Target, ubiquitin-conjugating enzyme E2 W from Nosema: MPLFSIKRFQKEIKILQENSNQHNLKILEINENVKIKVSITMSNETVYKNEIYHLEFKLDPMYPIESPEVIFVDLIPENERVYSNGHICLDILYDKWTPAHTLFSVCITIISMLSSSTVKSKPLDDLEYCLNAINKSPKNNKWKFD

Starting design, a 68-residue minibinder: SPKRKPTPEEELEELIALLRKIAQRFENDQEFSAGMSGRERLALLDDFAEIAGEAIEYALEQIRRNQQ

A model of the two together, with the target as the first chain:
């Protein structure tokens, strides 16, 4: 299904391209205007020291009214809010989403989330969550945030 | 359990509910608006109104096409 706002999508791709060098981001793939893969490179001042991670965005036809589905793919960072299947426990991806967020601002927020950690650890319920989430979107989960 | 496909009218109703929820967040969420000037808040609301109008027009067009 096509996006209702191709104009908004094109604007967001431009924002990602324009900010790629300053923020160590790179668009790796764009598929059919609904799937975007972006690499992020972590600062050497974080516990992830120059590690490169890939985010995959899947856009609902009603994006940005609907939030994007955002997961880590390929290499999954060890973080207390990131599950081994790549799902991310971050409130702006779910109940705190508004159209004021963009793919770029989501990338920045995820970088900030990772950068705030002082140790590499998994969520306490990682195994149970991943078994229950096989082939399911993280948007289908009832997340709890404090 | 299997989920049926919503009708275009049901999709519009769901869209309106979602837009209302988003508008309430712009109005009520202090973390979201903290530190914004009045001009910055107006610009945010203008941007939201534009995208919301585009989404509503899209949903209305789907209803019109379904009725033909």
């Amino acid at each position: 299904m096509p996006l209702f706002s191709i104009k908004r999508f094109q604007k967001e791709i431009k924002i990602l391209q324009e900010n790629s060098n300053q923020h160590n981001l790179k668009i790796l793939e764009i598929n059919e205007n609904v799937k975007i893969k972006v690499s992020i490179t972590m600062s050497n001042e974080t516990v992830y020291k120059n590690e490169i991670y890939h985010l995959e965005f899947k856009l609902d036809p009603m994006y940005p009214i609907e939030s994007p589905e955002v997961i880590f793919v390929d290499l999954i960072p060890e973080n207390e809010r990131v599950y081994s299947n790549g799902h991310i426990c971050l409130d702006i991806l779910y109940d705190k989403w508004t159209p004021a967020h963009t793919l770029f601002s989501v990338c920045i927020t995820i970088i900030s989330m990772l950068s705030s950690s002082t140790v590499k650890s998994k969520p306490l319920d990682d195994l149970e969550y991943c078994l229950n989430a096989i082939n399911k979107s993280p948007k289908n989960n009832k997340w709890k945030f404090d | 359990s299997p989920k049926r496909k919503p009708t275009p009218e049901e999709e519009l109703e769901e869209l309106i509910a979602l837009l209302r929820k988003i508008a309430q967040r712009f109005e009520n969420d202090q973390e979201f608006s903290a530190g914004m000037s009045g001009r910055e808040r107006l610009a945010l609301l203008d941007d939201f109104a534009e995208i919301a109008g585009e989404a509503i027009e899209y949903a209305l067009e789907q209803i019109r096409r379904n009725q033909q």

The target site is largely nonpolar, comprising Phe4, Met62, Pro64, Ile65 and the Thr98–Ala100 loop, alongside polar Ser5, Lys7, Glu66 and Lys96. All structures and outcomes are computed predictions, with no measurements behind them. Substitutions are made in the binder, always on the best design so far, called the template.

## Trial 1

Ile51Tyr/Tyr58Ser alters helix 3, where Ile51 touches target Phe4, Pro64 and Ile65, and Tyr58 touches target Phe4 and Met62. When the pair is introduced, predicted binding declines. No reliable pose emerges; crowding at 51 or loss of the ring at 58 could be responsible.

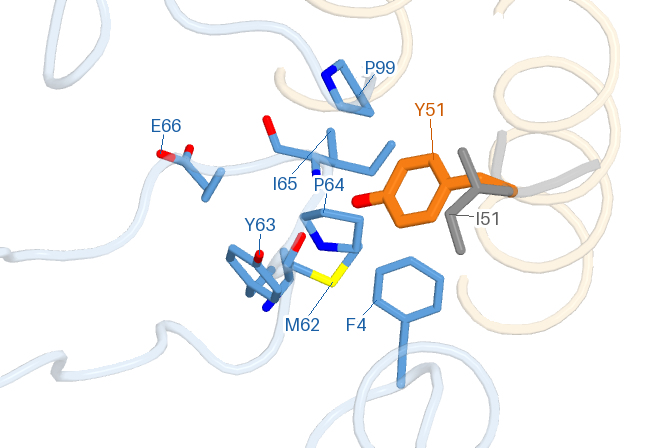
Ile51Tyr overlaid on the template pose near target Phe4, Pro64 and Ile65, with the old side chain gray, the new orange and target residues blue. These views use one predicted model apiece and draw its polar contacts as dashes; the text goes by what most predictions agree on, which may be fewer bonds.

## Trial 2

Leu15Val/Ile51Tyr combines the same tyrosine with shortening of Leu15, which meets target Met62 from helix 1. Of note, predicted affinity weakens greatly. The binder cannot be placed with confidence. Tyr51 is common to both trials, but valine may also fall short of target Met62 and suits helices less well.

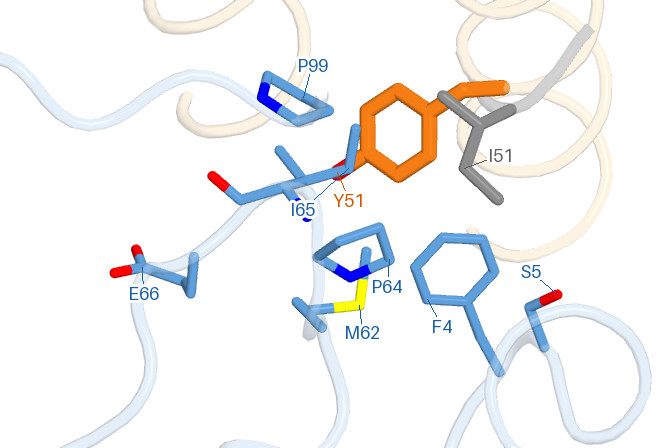
Ile51Tyr overlaid on the template pose beside target Phe4, Pro64 and Ile65.

## Trial 3

Tyr58Phe/Ala59Lys removes a hydroxyl from the ring against target Phe4 and Met62 and lengthens a helix 3 neighbor lacking steady target contact. The pair rates as a winner for predicted binding and becomes the template.

Phe58 keeps the ring's partners, and Lys59 reaches target Met62, although Leu18, Ile51 and Glu54 lose packing against target Glu66, Ile65 and Ser5, respectively. A less polar ring and lysine's methylene groups may both suit this hydrophobic patch; their contributions are not separated.

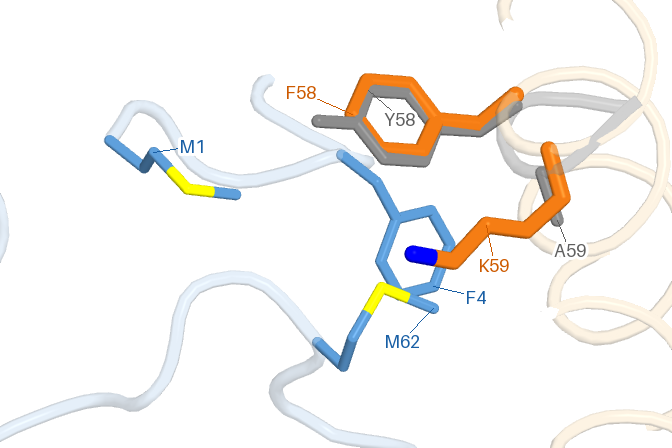
Tyr58Phe/Ala59Lys with target Met1, Phe4 and Met62.

## Trial 4

Leu15Asn/Ile51Phe replaces the leucine against target Met62 and the isoleucine now touching target Phe4, Arg8 and Pro64. With these substitutions, modelled binding drops sharply. The pose is uncertain. Asparagine is probably too polar for its partner, and phenylalanine, like tyrosine, may fit poorly at 51.

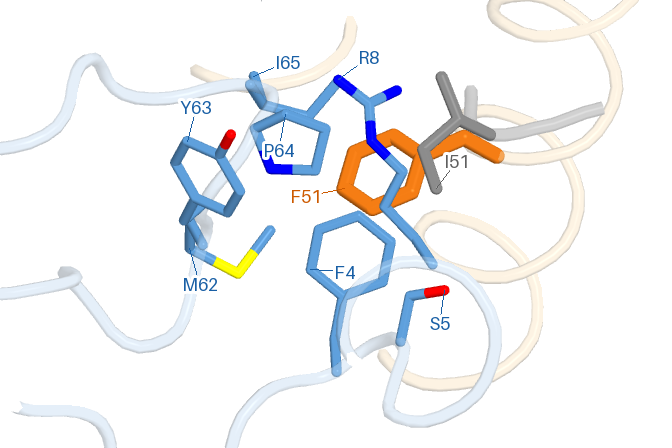
Ile51Phe overlaid on the template pose near target Phe4, Arg8 and Pro64.

## Trial 5

Leu19Trp/Arg25Asp alters helix 1. Leu19 rests on target Ile65, while Arg25 hydrogen-bonds to the target Asp95 backbone, near the like charge of target Lys96. The result is much weaker predicted affinity, with no dependable pose. Aspartate removes the charge mismatch but cannot donate that hydrogen bond, and tryptophan may be too bulky.

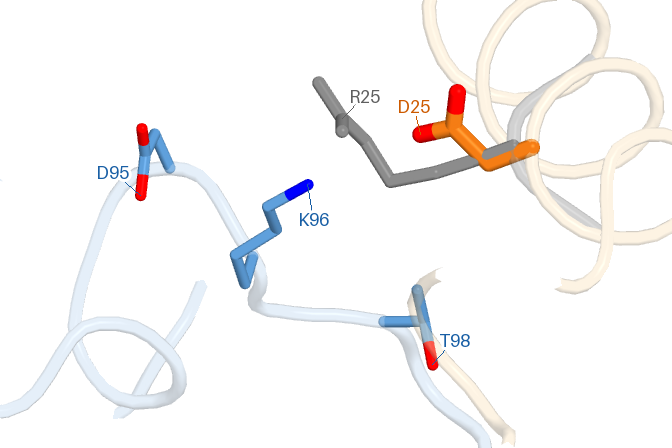
Arg25Asp overlaid on the template pose near target Asp95, Lys96 and Thr98.

## Trial 6

Glu54Leu/Ala55Ile changes helix 3 residues lying against target Phe4; Glu54 also hydrogen-bonds to target Ser5. The pair is a heavy loser for predicted binding. No trustworthy pose is available, but leucine cannot form that bond, and branched isoleucine may overfill alanine's space.

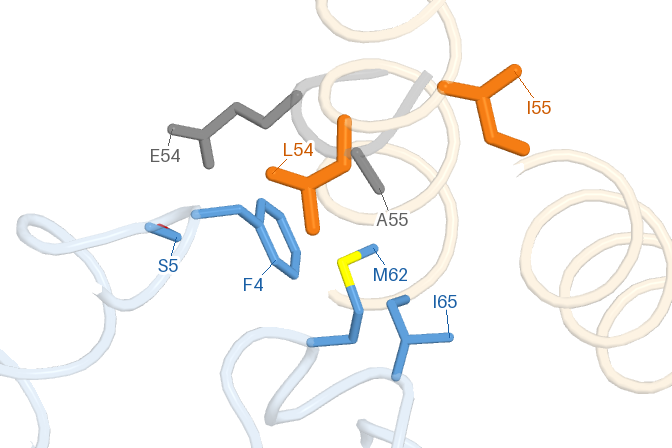
Glu54Leu/Ala55Ile overlaid on the template pose near target Phe4 and Ser5.

## Trial 7

Glu54Met/Phe58Tyr replaces the glutamate bonded to target Ser5 and restores the hydroxyl beside target Phe4 and Met62. When both enter the template, computed binding declines steeply. Met54 touches target Phe4 and Ser5 without hydrogen bonding, Tyr58 keeps the ring's partners, and Phe26 leaves target Ala100. The missing bond and more polar ring may both contribute.

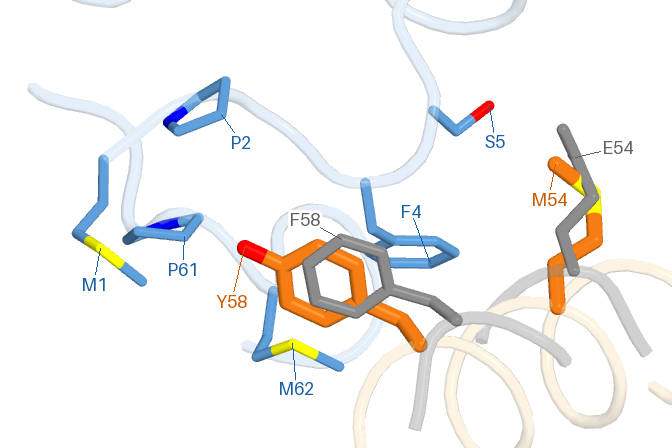
Glu54Met/Phe58Tyr with target Phe4, Ser5 and Met62.

## Trial 8

Gln24Glu/Gln30Leu changes glutamines in helices 1 and 2, neither in steady contact with the target. Here, predicted affinity weakens. The replacements also make no lasting contact, so the interface does not explain the result.

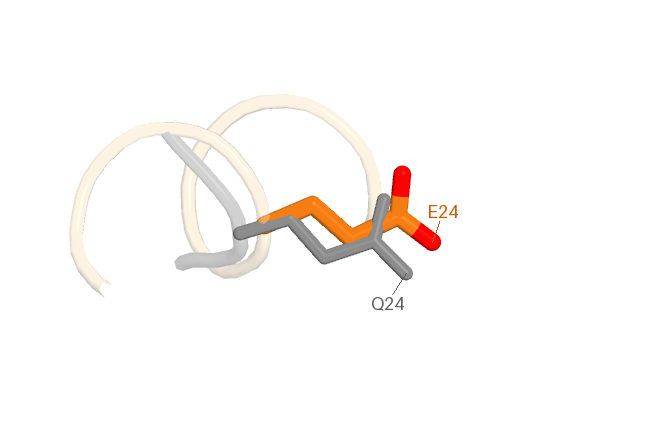
Gln24Glu, with no target residue near enough to draw.

## Trial 9

Ile22Phe/Ile51Met replaces the helix 1 isoleucine against target Pro99 and the helix 3 isoleucine against target Phe4, Arg8 and Pro64. This counts as a large loss for predicted binding. The pose is unresolved. Both positions may prefer compact, branched side chains to a ring or a flexible chain.

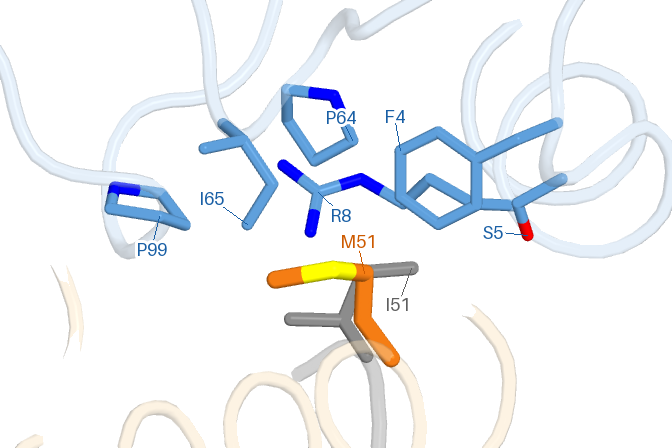
Ile51Met overlaid on the template pose near target Phe4, Arg8 and Pro64.

## Trial 10

Phe48Tyr/Glu54Asp adds a hydroxyl to the helix 3 ring on target Pro99 and shortens the acid bonded to target Ser5. With both in place, predicted binding declines. Tyr48 retains target Pro99, and Asp54 touches target Phe4 but loses the hydrogen bond, probably through insufficient reach. New contacts from Ile51 to target Ile65 and Phe58 to target Met1 apparently do not compensate.

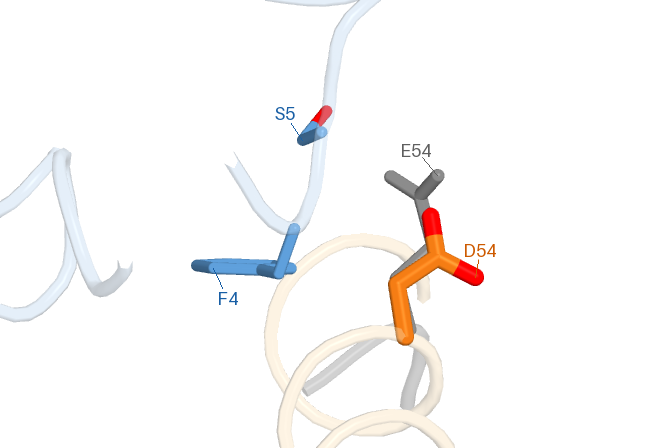
Glu54Asp with target Phe4 and Ser5.

## Trial 11

Phe32Tyr/Phe48Tyr adds hydroxyls to the helix 2 ring on target Ala100 and the helix 3 ring on target Pro99. Of note, predicted affinity improves, and the variant becomes the template.

Both rings keep their partners, while Tyr32 also packs against and hydrogen-bonds to target Thr98. Adding a polar bond without sacrificing aromatic packing plausibly explains the gain, although Tyr48 may contribute.

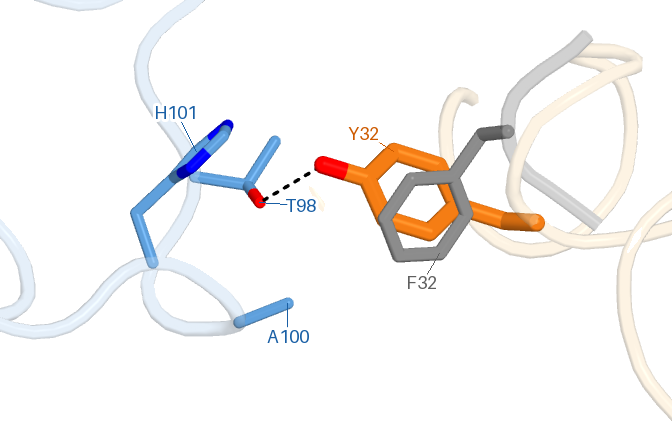
Phe32Tyr near target Thr98, Ala100 and His101, with the previous binder overlaid on the new pose.

## Trial 12

Glu14Ala/Tyr32Phe trims a helix 1 residue without steady target contact and removes the hydroxyl bonded to target Thr98. The pair rates as a major loss for modelled binding. Ala14 gains no contact, and Phe32 retains only target Ala100, suggesting that the threonine interaction matters.

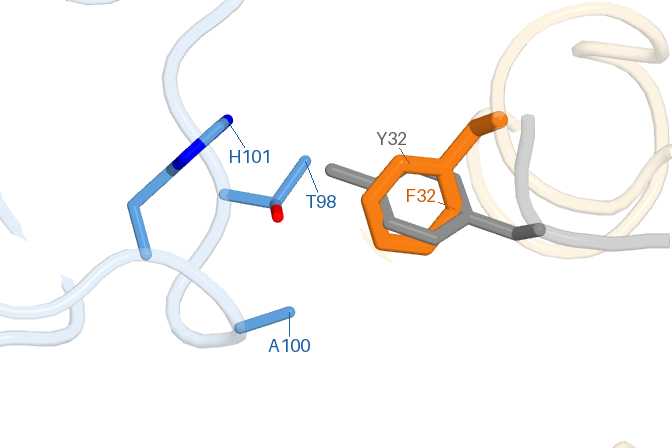
Tyr32Phe with target Thr98, Ala100 and His101.

## Trial 13

Pro2Lys/Tyr32Phe pairs the same reversion with a change in the binder's N-terminal loop, where Pro2 has no stable target partner. When these are introduced, predicted binding falls sharply. Lys2 stays unengaged, and position 32 again loses target Thr98, the likelier cause.

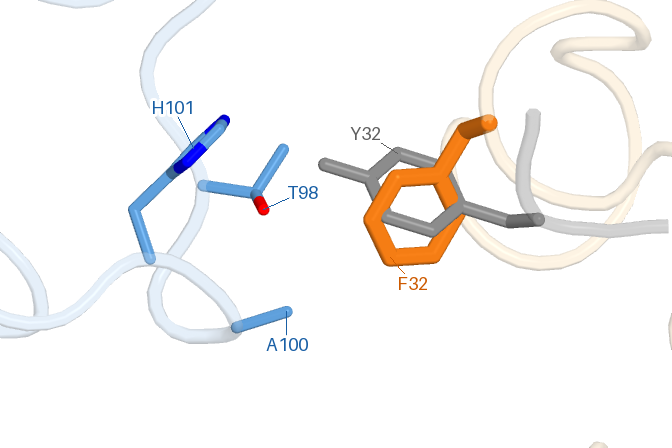
Tyr32Phe beside target Thr98, Ala100 and His101.

## Trial 14

Tyr32Phe/Ser33Ile changes the tyrosine bonded to target Thr98 and its helix 2 neighbor, which lacks steady target contact. The result is greatly weakened predicted affinity. Phe32 touches only target Ala100, and Ile33 adds no contact. Similar losses with three different accompanying substitutions point to the Tyr32 hydroxyl, though its removal is never tested alone.

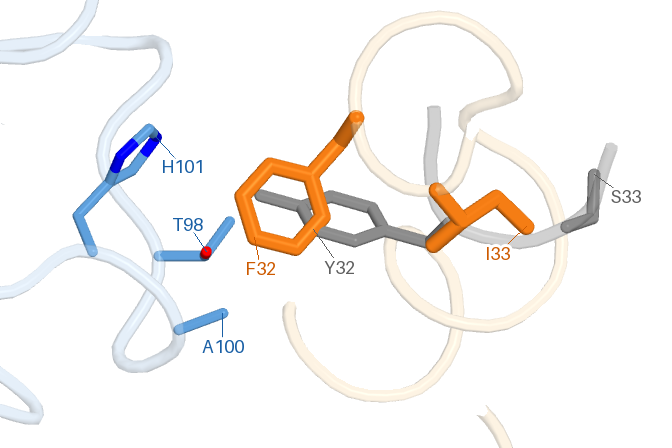
Tyr32Phe/Ser33Ile near target Thr98 and Ala100, with the template overlaid on the new pose.

## Trial 15

Leu18Arg/Glu54Met replaces the helix 1 leucine on target Ile65 and the glutamate engaging target Phe4 and Ser5. This is a heavy loser for computed binding. No reliable pose results. Arginine would bring charge to a nonpolar contact, and methionine would again forfeit the bond to target Ser5.

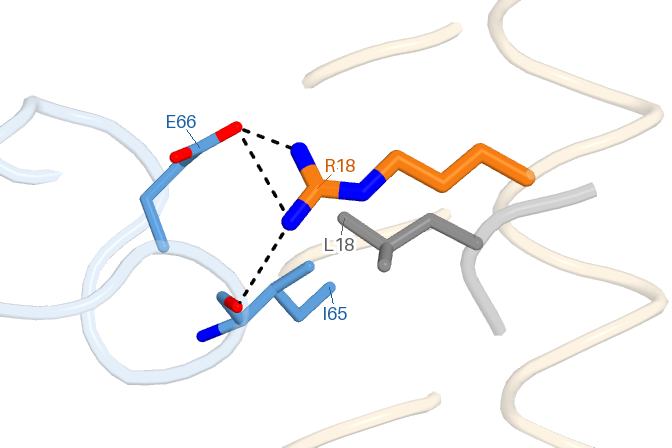
Leu18Arg with target Ile65 and Glu66.

## Trial 16

Leu18Tyr/Ile22Phe enlarges helix 1 residues touching target Ile65 and Pro99, respectively. With these rings introduced, predicted binding declines steeply.

Tyr18 touches target Met62, Ile65 and Glu66, hydrogen-bonding to the last, and Phe22 spans target Ile65 and Pro99. However, Leu19 loses target Ile65, and Arg25 loses its bond to target Asp95 and its proximity to the target Lys96 charge. The rings may gain their contacts by displacing more useful ones along the helix.

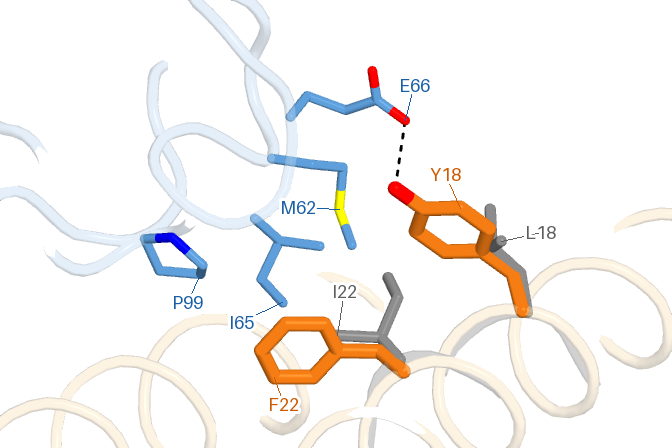
Leu18Tyr/Ile22Phe near target Met62, Ile65, Glu66 and Pro99, with the template overlaid on the new pose.

## Trial 17

Arg25Asn/Lys59Tyr replaces the arginine bonded to the backbone of target Asp95 and Lys96, and the lysine on target Met62. Here, predicted affinity weakens greatly. The binder's placement is uncertain. Asparagine, like aspartate, is probably too short to reach that backbone, and tyrosine may fit less easily than flexible lysine.

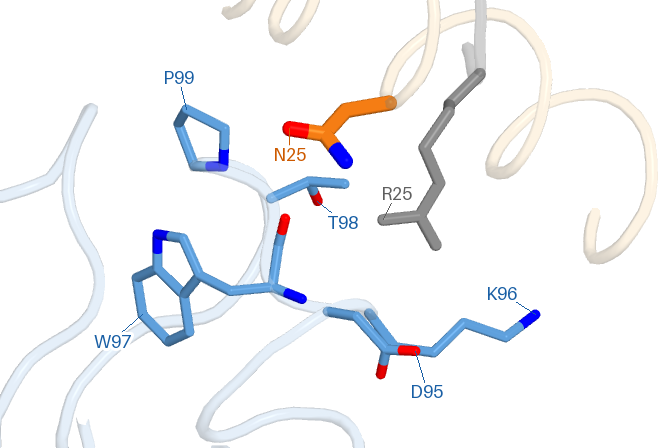
Arg25Asn overlaid on the template pose near target Asp95 and Lys96.

## Trial 18

Leu18Tyr/Tyr32Arg changes the leucine on target Ile65 and the tyrosine engaging target Thr98 and Ala100. The pair counts as a large loss for predicted binding. No dependable pose emerges. Tyr18 may again disturb helix 1, while arginine probably cannot reproduce tyrosine's ring packing and precisely held hydroxyl.

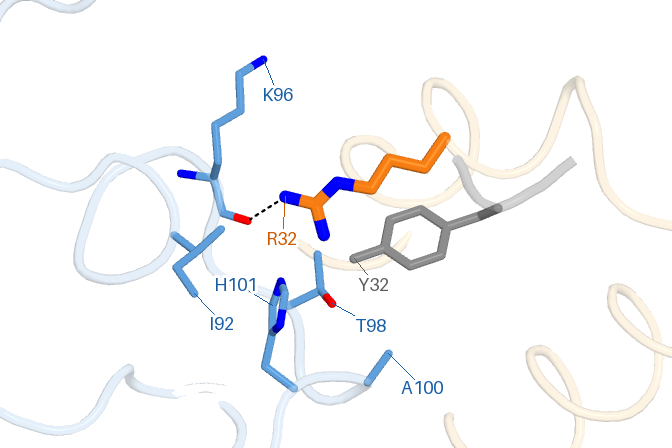
Tyr32Arg with target Lys96, Thr98 and Ala100.

## Final design and target preferences

The best design comes from trial 11, carries Phe32Tyr/Phe48Tyr/Tyr58Phe/Ala59Lys, and is predicted to bind far better than the start, with a confidently modelled interface.

Final sequence: SPKRKPTPEEELEELIALLRKIAQRFENDQEYSAGMSGRERLALLDDYAEIAGEAIEFKLEQIRRNQQ

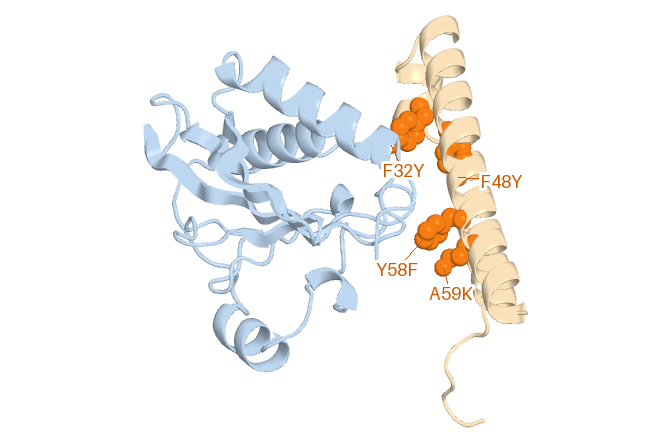
The final complex, with the target pale blue, the binder pale orange and side chains differing from the start as orange spheres.

The predictions favor modestly sized aliphatic side chains across the nonpolar site: Leu15 on target Met62, Leu18 and Leu19 on target Ile65, Ile22 on target Pro99, and Ile51 and Ala55 on target Phe4. Phe58 and Lys59 cover target Met62, while Phe26, Leu44 and Tyr48 cover target Thr98–Ala100.

They also favor polar groups with suitable reach: Tyr32 for target Thr98, Glu54 for target Ser5, and Arg25 for the target Asp95–Lys96 backbone. The salt bridge from Glu50 to target Lys7 persists but is untested.

Because all substitutions are paired, individual preferences remain inferences, with Tyr32 best supported. The predictions argue against added bulk at binder positions 18, 19, 22, 51 and 55, smaller or polar residues at 15, and replacements that sacrifice hydrogen bonding at 25, 32 or 54.